The target is an ArnR1-like winged helix-turn-helix domain-containing protein from Nitrosopumilus, a member of a fold family best known for binding DNA. The chain shown may be one domain of it.

Target sequence: MYERSKHPRKGKYLNYEKIILEFLIKQEDDVTAVTIRIHTKISKSSFYEVLGRLRYYGYVDWIGEPQDWTSFVGITQKGKNYLKKFLLG

The binder is an antibody Fv, with a heavy chain (HC) and a light chain (LC), each numbered sequentially from its first residue.

Starting binder, HC then LC: VH: EVQLLESGGGLVQPGGSLRLSCAASGLTISTNPMTWVRQAPGKGLEWVSGIDVDEGKTYYADSVKGRFTISRDNSKNTLYLQMNSLRAEDTAVYYCAKLANPSLTIEYWGQGTLVTVSS VL: DIQMTQSPSSLSASVGDRVTITCRSSQGIRKLLAWYQQKPEKAPQSLIYAASRLQSGVPSRFSGSGSGTDFTLTISNLQPEDFATYYCQQVLSSSFTFGGGTKVEIK

The predicted pose of the binder on its target:
């Protein structure tokens, strides 16, 4: 199970959130979590921790088991709004 | 150009074993999810087994679980299907296939190799 | 496992016709569905991914639609080379279940 974050976000995790959401907003369809990890080049442990935070905050839909290859991710409208307002201006 | 070339099919008695090979060119097996799909004569398609790109986690249809083993040899760029305890209902053409990472949809199919399980 | 029910099991049509093949999943699969074409004694070929996206090189007379549990493949202006068997497949679960197939025959 993903750990629920109760701590202030680290600066590098904010950057990882941006990178993941920027990739996802360009996708027309849900894509595998592995595809996102390979594209973003974030380390495996950091990637899944950040993706879990994005799911918890409602910025992504993540269906399937996290360690299963049929783990699909799509950006939500809340995620798009977050990216636009916070990261892109 | 991507090519997937299956080999190792043939006639085998019930209870026997057979290993199928799928040699790939134009793609790297270790960085692509791969699968085996079979088709019994005159019948539809049936998914058999798959291997992902991460730590090489493997997946099996219930009908073959415990009897078949999917594996790969990255130095030979070759996918394998080890089939043990073969039964008549395993008779089929076996296709090697490459999945697209983003969609997990089959992108490339091999030509198939026939396995016949008969006394 | 997610069961995939394809209908009809066969149909007869003429060149130029518009044909529709349906696929229903036993549970919601969003748009995680693919369509394949198989001609006699040939390996299958990929037509559509993500329910509606055409694979590279697939003619635009093929189209897919649907989301959730109900999906369709439509062939507009049927051509001689389109007489084949068509299969849907779900890719949400690791069982990757195929539909039973629909054989499209010349009338």
């Amino acid at each position: 199970m993903y750990e629920r974050s109760k701590h202030p976000r680290k600066g590098k995790y904010l950057n990882y959130e941006k990178i993941i959401l920027e990739f996802l907003i360009k996708q027309e369809d849900d894509v595998t979590a592995v595809t996102i990890r390979i594209h973003t080049k974030i380390s495996k442990s950091s990637f899944y921790e950040v993706l879990g935070r994005l799911r918890y905050y409602g910025y992504v839909d993540w269906i399937g088991e996290p360690q299963d290859w049929t783990s699909f991710v799509g950006i939500t409208q809340k995620g798009k709004n977050y990216l636009k307002k916070f990261l892109l201006g | 150009e991507v090519q997937l070339l299956e080999s190792g099919g043939g006639l085998v008695q019930p209870g026997g074993s057979l290993r199928l090979s799928c040699a790939a060119s134009g793609l790297t097996i270790s960085t692509n999810p791969m699968t085996w799909v079979r088709q019994a004569p005159g019948k539809g398609l049936e998914w058999v087994s798959g291997i992902d790109v991460d730590e090489g986690k493997t997946y099996y249809a219930d009908s073959v679980k415990g009897r078949f083993t999917i594996s790969r040899d990255n130095s030979k760029n070759t996918l394998y299907l080890q089939m043990n305890s073969l039964r008549a209902e395993d008779t089929a053409v076996y296709y090697c296939a490459k999945l697209a990472n983003p969609s997990l949809t089959i992108e490339y199919w091999g030509q198939g190799t026939l396995v016949t399980v008969s006394s | 496992d997610i069961q995939m029910t394809q209908s009809p099991s066969s149909l007869s049509a003429s060149v130029g016709d518009r044909v529709t093949i349906t696929c229903r999943s036993s549970q919601g699969i969003r748009k995680l569905l693919a369509w394949y074409q198989q001609k006699p004694e040939k390996a299958p070929q990929s037509l559509i991914y993500a329910a509606s996206r055409l694979q590279s090189g697939v003619p635009s007379r093929f189209s897919g639609s649907g989301s959730g549990t109900d999906f369709t493949l439509t062939i507009s202006n049927l051509q001689p080379e389109d007489f084949a068997t068509y299969y849907c497949q779900q890719v949400l679960s690791s069982s990757f279940t195929f539909g039973g197939g629909t054989k499209v025959e010349i009338k």

The site on the target combines three surfaces. An acidic loop runs through Glu28, Asp29 and Asp30. Next to it, a helix offers Val34, Thr35 and Arg37, with Lys44 on a helix nearby. Beside these, strands and their connecting loop present Ile63, Trp69, Thr70 and Phe72, a largely greasy patch. The starting binder answers with LC Arg30 and Arg53 facing the acids, HC Asp54 and Glu55 facing the target's basic residues, and HC Leu104 among the greasy ones.

Everything here is computed: a structure prediction model supplies both the poses and the scores behind each verdict, and no assay has tested any of it.

LC Ser93 sits in CDR-L3, where it makes only marginal contact with the target's Thr70. What does one extra methyl group do there, in the mutation S93T? The calculation sees essentially no change, so the parent sequence stays. Thr93 touches Thr70 as lightly as Ser93 did, and the neighboring LC Ser94 picks up a hydrogen bond to the target's Trp69. A small change at a marginal contact probably has little to act on.

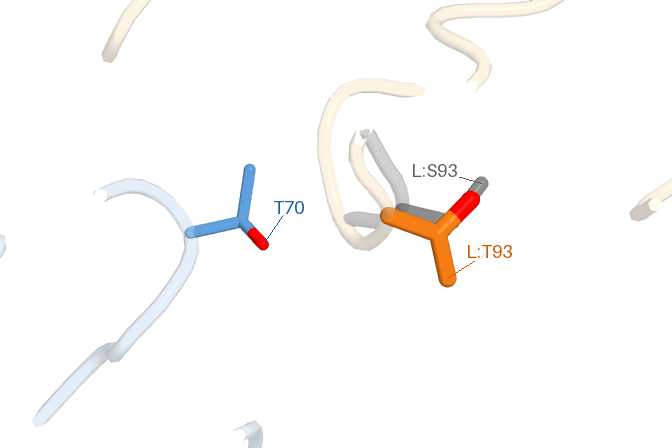
LC S93T beside the target's Thr70, with the old side chain in gray, the new one in orange and the target in blue. Each close-up shows one of several predicted models, with close polar atoms joined by dashes; some don't hold up in repeat predictions, and the text doesn't count them.

HC Tyr59, in CDR-H2, looks busier. Its ring lies against the target's Asp68 and Trp69, and its backbone hydrogen-bonds to Trp69. Can the binder afford to swap that ring for a small hydroxymethyl group, as Y59S does? It can: the candidate is favored by the calculation and becomes the parent sequence. Yet Ser59 keeps only a faint touch on Trp69, and a backbone hydrogen bond from LC Leu92 to Thr70 disappears as well. The contact list shows losses only, so it does not explain the predicted gain.

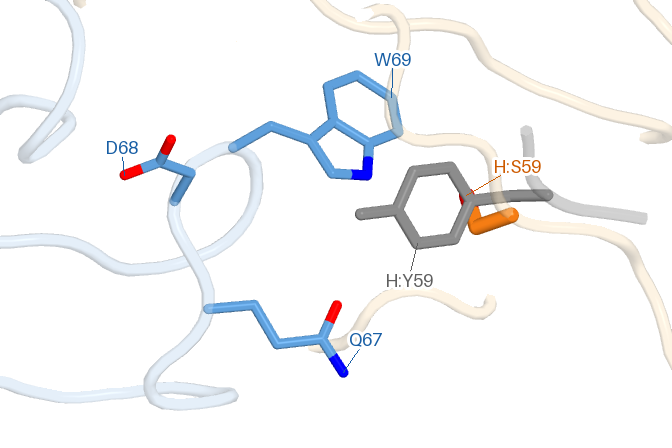
HC Y59S, with the target's Gln67, Asp68 and Trp69.

HC Leu104, in CDR-H3, nestles among the target's Thr32, Thr70 and Phe72. With aromatic and greasy surface so close, would a phenylalanine serve better? L104F brings a large predicted loss, and the parent sequence is kept. The model cannot place Phe104 with confidence, so there are no new contacts to read. One plausible reason is size: the bulkier ring may not fit where leucine does.

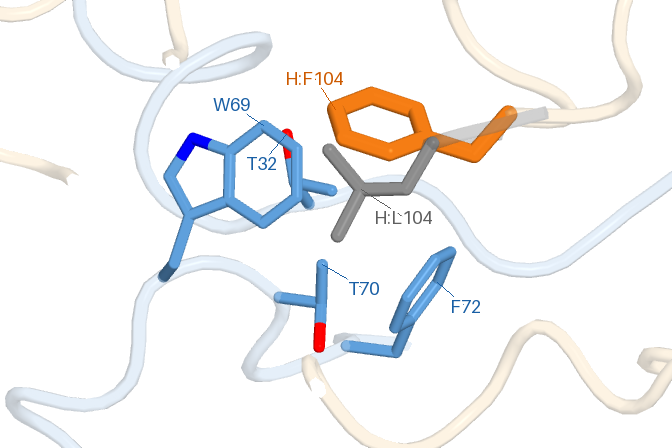
HC L104F, with the target's Thr32, Trp69, Thr70 and Phe72.

Could a second change make room for that ring? The candidate L104F/S94A repeats the HC mutation and trims LC Ser94, a CDR-L3 residue resting on the target's Thr70, to alanine. It is strongly disfavored by the calculation, and the parent sequence holds. Neither new side chain gets a reliable placement. Since L104F alone already fares this badly, the pair reveals little about S94A, except that it brings no rescue.

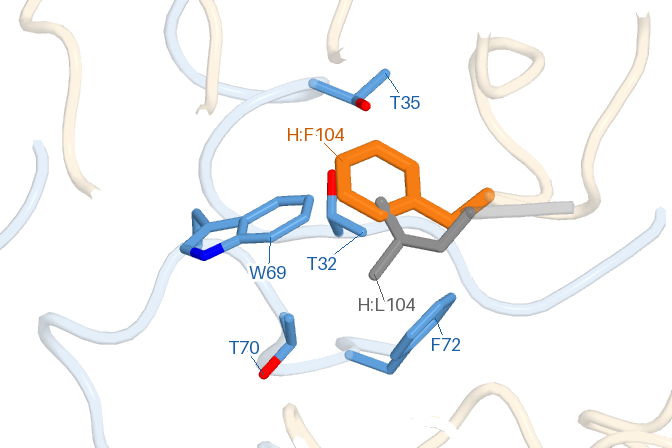
HC L104F from the paired candidate, with the target's Thr32, Thr35, Trp69, Thr70 and Phe72.

LC Arg53, in CDR-L2, lies along the target's Glu28 and Asp29 and forms salt bridges with both. Does it have to be arginine, or will another positive charge do? With R53K, the calculation barely distinguishes the candidate from the parent sequence, which therefore remains. Lys53 keeps both salt bridges but gives up the broader packing. The likely reading is that positive charge is what counts most here.

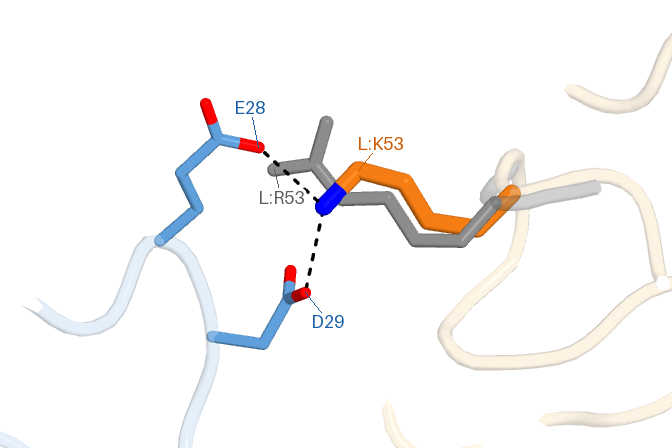
LC R53K, with the target's Glu28 and Asp29.

Back at HC Leu104, what about a side chain that is greasy like leucine but unbranched and more flexible? L104M is another large predicted loss, and the parent sequence is unchanged. This time the pose is readable: Met104 packs against Thr32, Trp69 and Phe72 but no longer against Thr70, while the side chain of HC Lys57 gains a hydrogen bond to the backbone of the target's Gln67. Greasiness alone is evidently not enough, and leucine's particular shape may matter.

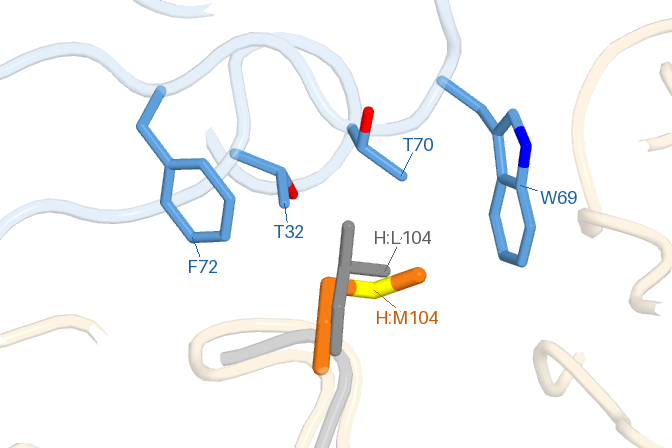
HC L104M, with the target's Thr32, Trp69, Thr70 and Phe72.

LC Leu32, in CDR-L1, packs on the target's Phe72, and LC Ala50, in CDR-L2, rests on Asp29. Suppose the first becomes a tyrosine, able to stack and to hydrogen-bond, and the second a rigid proline: L32Y/A50P. How does the pair fare? Far worse, by the calculation, so the parent sequence is retained. Tyr32 does hydrogen-bond to Asp30 and pack on Ile63 and Phe72, while Pro50 only grazes Asp29. Three other contacts appear: HC Val53 on Ile38, HC Lys57 to the backbone of Gln67, and the backbone of LC Leu92 to Thr70. In CDR-H3, however, the backbone hydrogen bonds of HC Asn101 and Pro102 to Thr32 vanish, as does Pro102's packing on Thr35. The damage may lie in that disturbed loop, but the pair does not say which mutation causes it.

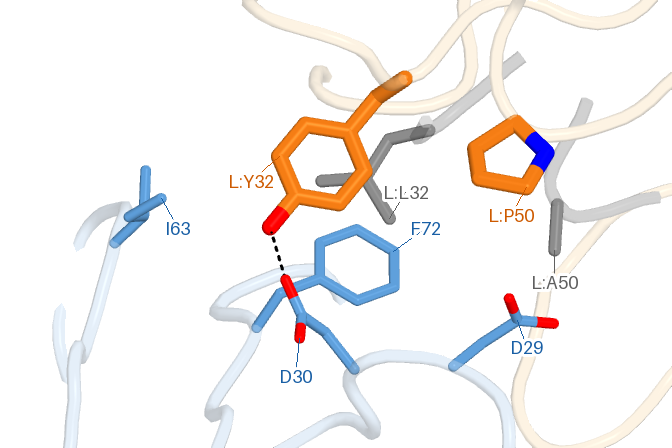
LC L32Y and A50P, with the target's Asp29, Asp30, Ile63 and Phe72.

Now pair the same tyrosine with a milder partner. In L32Y/R53K, the second mutation is one that makes almost no difference by itself. Does the combination escape the penalty? No: this too is a large predicted loss, and the parent sequence stands. Tyr32 again hydrogen-bonds to Asp30 and packs on Phe72. Lys53 keeps its salt bridge to Asp29 but not to Glu28, and LC Lys31 forms new ones with Asp29 and Asp30. The same CDR-H3 contacts with Thr32 and Thr35 are missing. Suspicion leans toward Tyr32, though a pair cannot settle it.

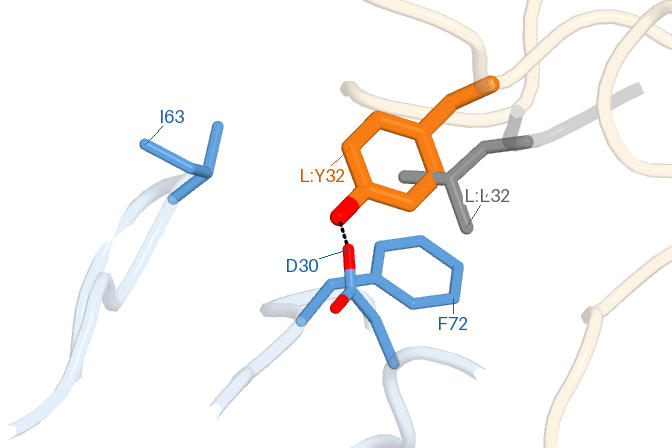
LC L32Y from the paired candidate, with the target's Asp30, Ile63 and Phe72.

HC Asp52, in CDR-H2, packs on the target's Trp69. Asparagine has nearly the same shape without the negative charge, so is D52N a harmless exchange? The calculation disfavors it, plainly though not drastically, and the parent sequence goes on. Asn52 still packs on Trp69, and two hydrogen bonds even appear, from the HC Lys57 side chain to the backbone of Gln67 and from the LC Leu92 backbone to Thr70. The contacts do not account for the loss. The lost charge is the obvious chemical difference, and perhaps the cause.

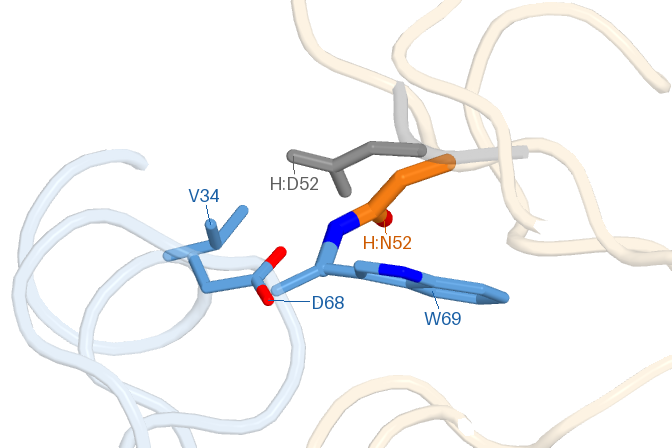
HC D52N, with the target's Val34, Asp68 and Trp69.

HC Gly50, in CDR-H2, just reaches the target's Trp69, and LC Leu92, in CDR-L3, packs on Ile63. What happens when both become tyrosine, as G50Y/L92Y? A large predicted loss follows, and the parent sequence survives. The model places neither tyrosine confidently. Going from glycine to tyrosine is a huge jump in size, so crowding at position 50 is a reasonable suspect, but this candidate cannot separate the two mutations.

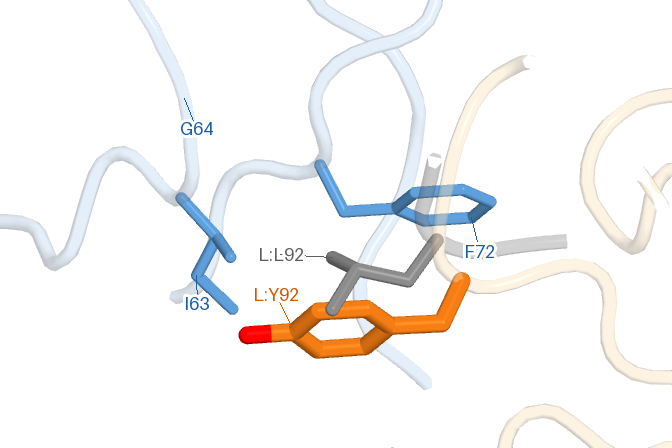
LC L92Y from the paired candidate, with the target's Ile63, Gly64 and Phe72.

Is LC Tyr32 really a problem, then, or were its partners to blame? L32Y alone replaces the leucine that packs on the target's Phe72. It is heavily disfavored by the calculation, so the parent sequence keeps its leucine. The tyrosine looks well occupied, with a hydrogen bond to Asp30 and packing on Ile63 and Phe72. Around it, LC Lys31 gains a salt bridge with Asp29, HC Val53 packs on Ile38 and HC Asn101 on Thr35. But LC Arg30 loses its salt bridge with Asp30, and the CDR-H3 backbone hydrogen bonds to Thr32 are gone again. The larger, polar side chain probably gains its own contacts at its neighbors' expense.

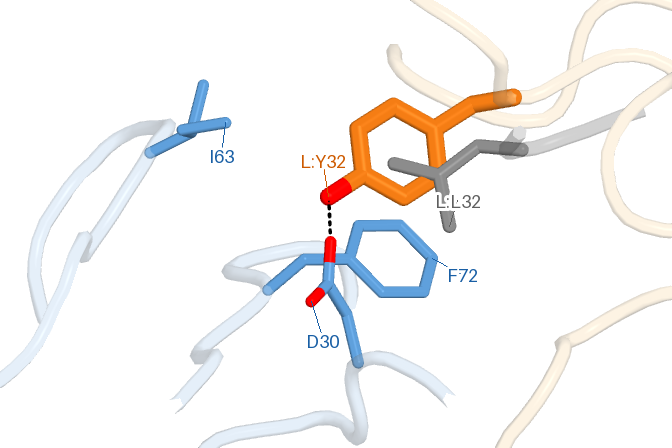
LC L32Y on its own, with the target's Asp30, Ile63 and Phe72.

Isoleucine has the same atoms as leucine, with the branch one carbon closer to the backbone. Does HC Leu104, packed on Thr32, Thr70 and Phe72, tolerate so subtle a change? L104I proves to be a large predicted loss, leaving the parent sequence in place. Ile104 has no trustworthy position in the model, so its contacts say nothing. The shifted branch is the likely culprit.

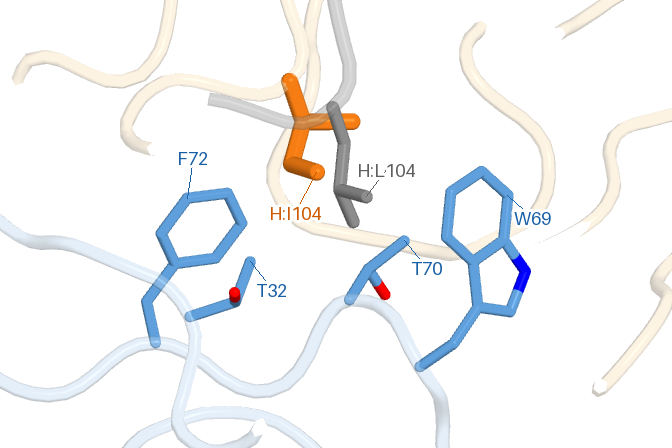
HC L104I, with the target's Thr32, Trp69, Thr70 and Phe72.

HC Pro102, in CDR-H3, packs on the target's Thr35 and pairs backbone to backbone with Thr32. Would a long, charged lysine do more at this spot, or would it disturb the loop? P102K is a predicted gain, and this candidate becomes the parent sequence. Lys102 keeps the backbone pairing with Thr32 and the packing on Thr35, adds packing on Val31, and hydrogen-bonds to Gln27. HC Lys57 also hydrogen-bonds to the backbone of Gln67. A longer polar side chain reaching a polar partner plausibly explains the gain.

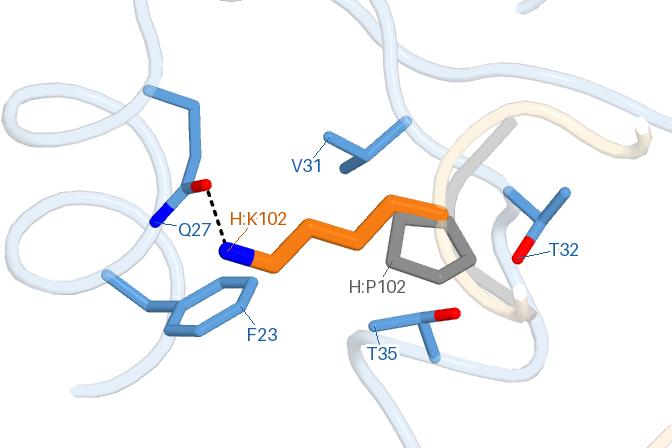
HC P102K, with the target's Phe23, Gln27, Val31, Thr32 and Thr35.

With Lys102 in place two residues away, is isoleucine at HC 104 any easier to accept? In the new parent sequence, Leu104 packs on Thr32, Trp69, Thr70 and Phe72. L104I is again disfavored by a wide margin, and the parent sequence does not change. Here Ile104 is clearly placed and still packs on Thr32, Thr70 and Phe72, but it loses Trp69. That fits the idea that isoleucine's shape fills this spot less well.

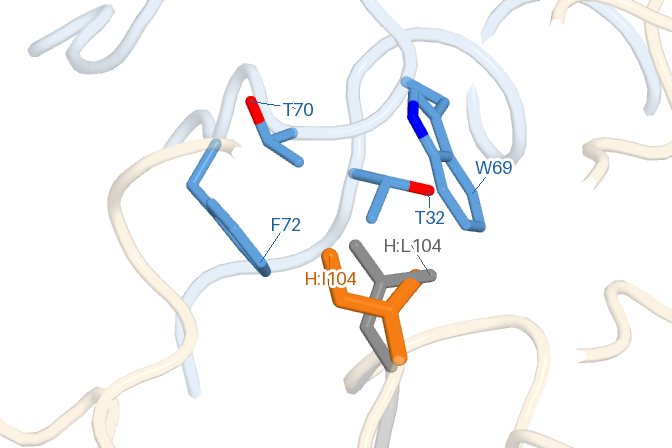
HC L104I tried alongside Lys102, with the target's Thr32, Trp69, Thr70 and Phe72.

HC Thr58, in CDR-H2, brushes the target's Trp69, while LC Leu92 packs on Ile63. How does the candidate T58V/L92Y do, with one hydroxyl removed and another brought in on an aromatic ring? It is a plain predicted loss, and the parent sequence remains. Little changes in the contacts: Val58 still only brushes Trp69, Tyr92 packs on Ile63 as the leucine did, and HC Asp54 gains a salt bridge with Lys44. Nothing in that list explains the drop.

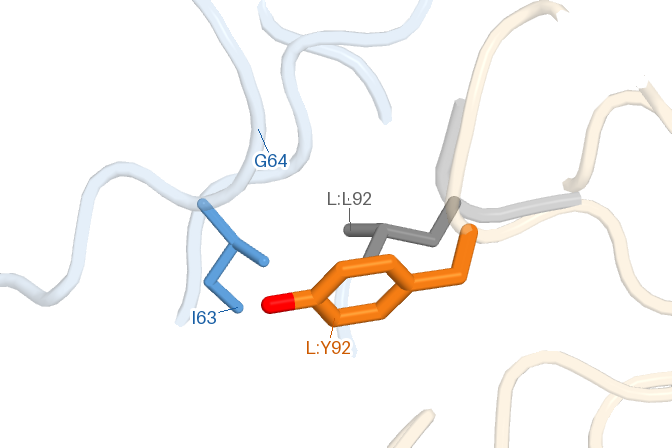
LC L92Y from the paired candidate, with the target's Ile63 and Gly64.

Which half of that pair matters? L92Y alone replaces the leucine on Ile63 and leaves HC Thr58 as it is. The calculation rates it about level with the parent sequence, which stays. Tyr92 packs on Ile63, so one greasy contact simply stands in for another. By comparison, the earlier loss points to T58V, or to the two mutations acting together.

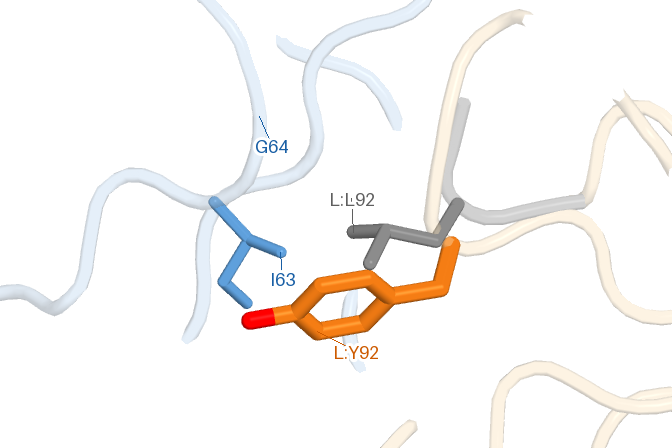
LC L92Y on its own, with the target's Ile63 and Gly64.

HC Asn101, in CDR-H3, hydrogen-bonds through its backbone to the target's Thr32 and Thr35. HC Asn32, in CDR-H1, has no lasting contact with the target. Can N32Y/N101Q, a ring at one position and one extra carbon at the other, add anything? The candidate is favored by the calculation and becomes the parent sequence. Gln101 keeps its backbone hydrogen bonds, adds one from its side chain to Thr32, and packs on Val34 and Thr35. Tyr32 still finds no steady partner on the target. Elsewhere, the backbone of HC Lys102 bonds to Thr35 and LC Val91 packs on Phe72, while HC Lys57 loses its bond to Gln67. Glutamine's extra reach is a likely contributor, but without the single mutations the credit stays shared.

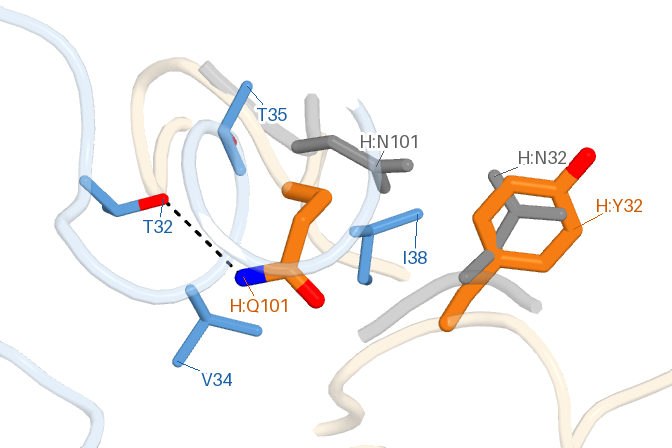
HC N101Q and N32Y, with the target's Thr32, Val34, Thr35 and Ile38.

HC Thr105 follows the critical Leu104 but has no stable contact with the target. Does a larger, ring-bearing histidine find one? T105H leaves the prediction about where it was, and the parent sequence is kept. His105 makes no steady contact either, which probably explains why so little happens.

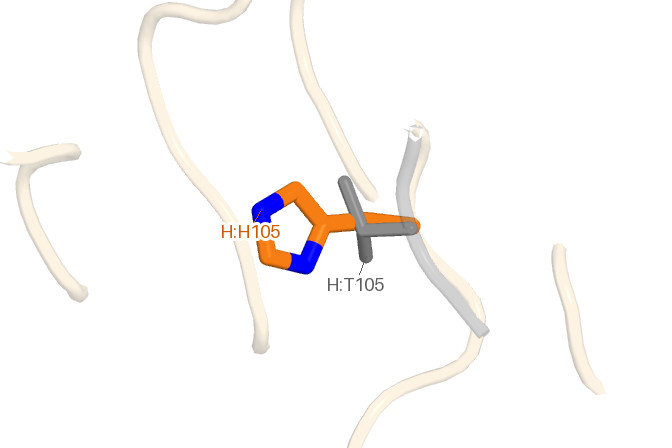
HC T105H, with no target residue close enough to be drawn.

The best design overall is therefore the parent sequence carrying Y59S, P102K and N32Y/N101Q, all in HC. It is predicted to be far better than the starting binder, and its modelled interface is confident.

Final binder, HC then LC: VH: EVQLLESGGGLVQPGGSLRLSCAASGLTISTYPMTWVRQAPGKGLEWVSGIDVDEGKTSYADSVKGRFTISRDNSKNTLYLQMNSLRAEDTAVYYCAKLAQKSLTIEYWGQGTLVTVSS VL: DIQMTQSPSSLSASVGDRVTITCRSSQGIRKLLAWYQQKPEKAPQSLIYAASRLQSGVPSRFSGSGSGTDFTLTISNLQPEDFATYYCQQVLSSSFTFGGGTKVEIK

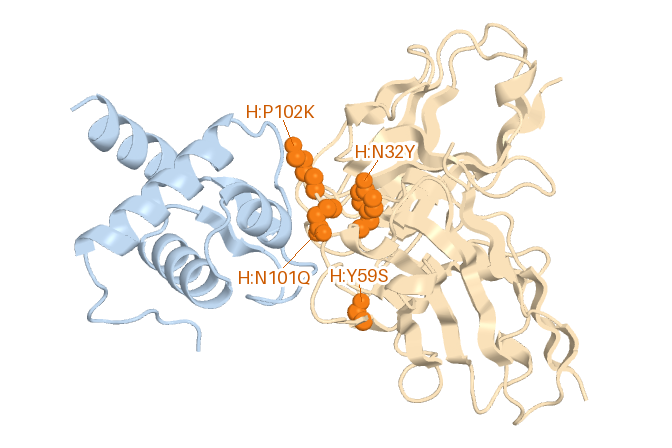
The whole final complex, target in pale blue and binder in pale orange, with the side chains that differ from the start as orange spheres.

What does this target want from a binder? The predictions favor, above all, leucine at HC 104, packed among Thr32, Trp69, Thr70 and Phe72. Phenylalanine, methionine and isoleucine all cost heavily there, so general greasiness is no substitute. LC 32 also calls for leucine, against Phe72: tyrosine fails alone and in both pairs, despite its hydrogen bond to Asp30.

Facing the acidic loop, LC 53 needs a positive charge, and arginine and lysine serve about equally. LC Arg30 complements Asp30 and Asp61 in the final model, just as HC Asp54 and Glu55 complement Arg37 and Lys44, though none of these three was varied. HC 52 favors aspartate over asparagine, for reasons the contacts leave open.

Along the Thr32 to Thr35 stretch, the predictions favor long polar side chains that leave the CDR-H3 backbone hydrogen bonds intact. Lysine at HC 102 shows this by itself; glutamine at HC 101 is promising but arrived together with N32Y. At HC 59, a small serine is preferred to tyrosine, a reminder that more contact is not always better.

LC 92 accepts leucine or tyrosine, and LC 93 and HC 105 hardly respond to the changes tried. Two cautions remain tentative, because each rests on a pair: avoid tyrosine at HC 50 and valine at HC 58.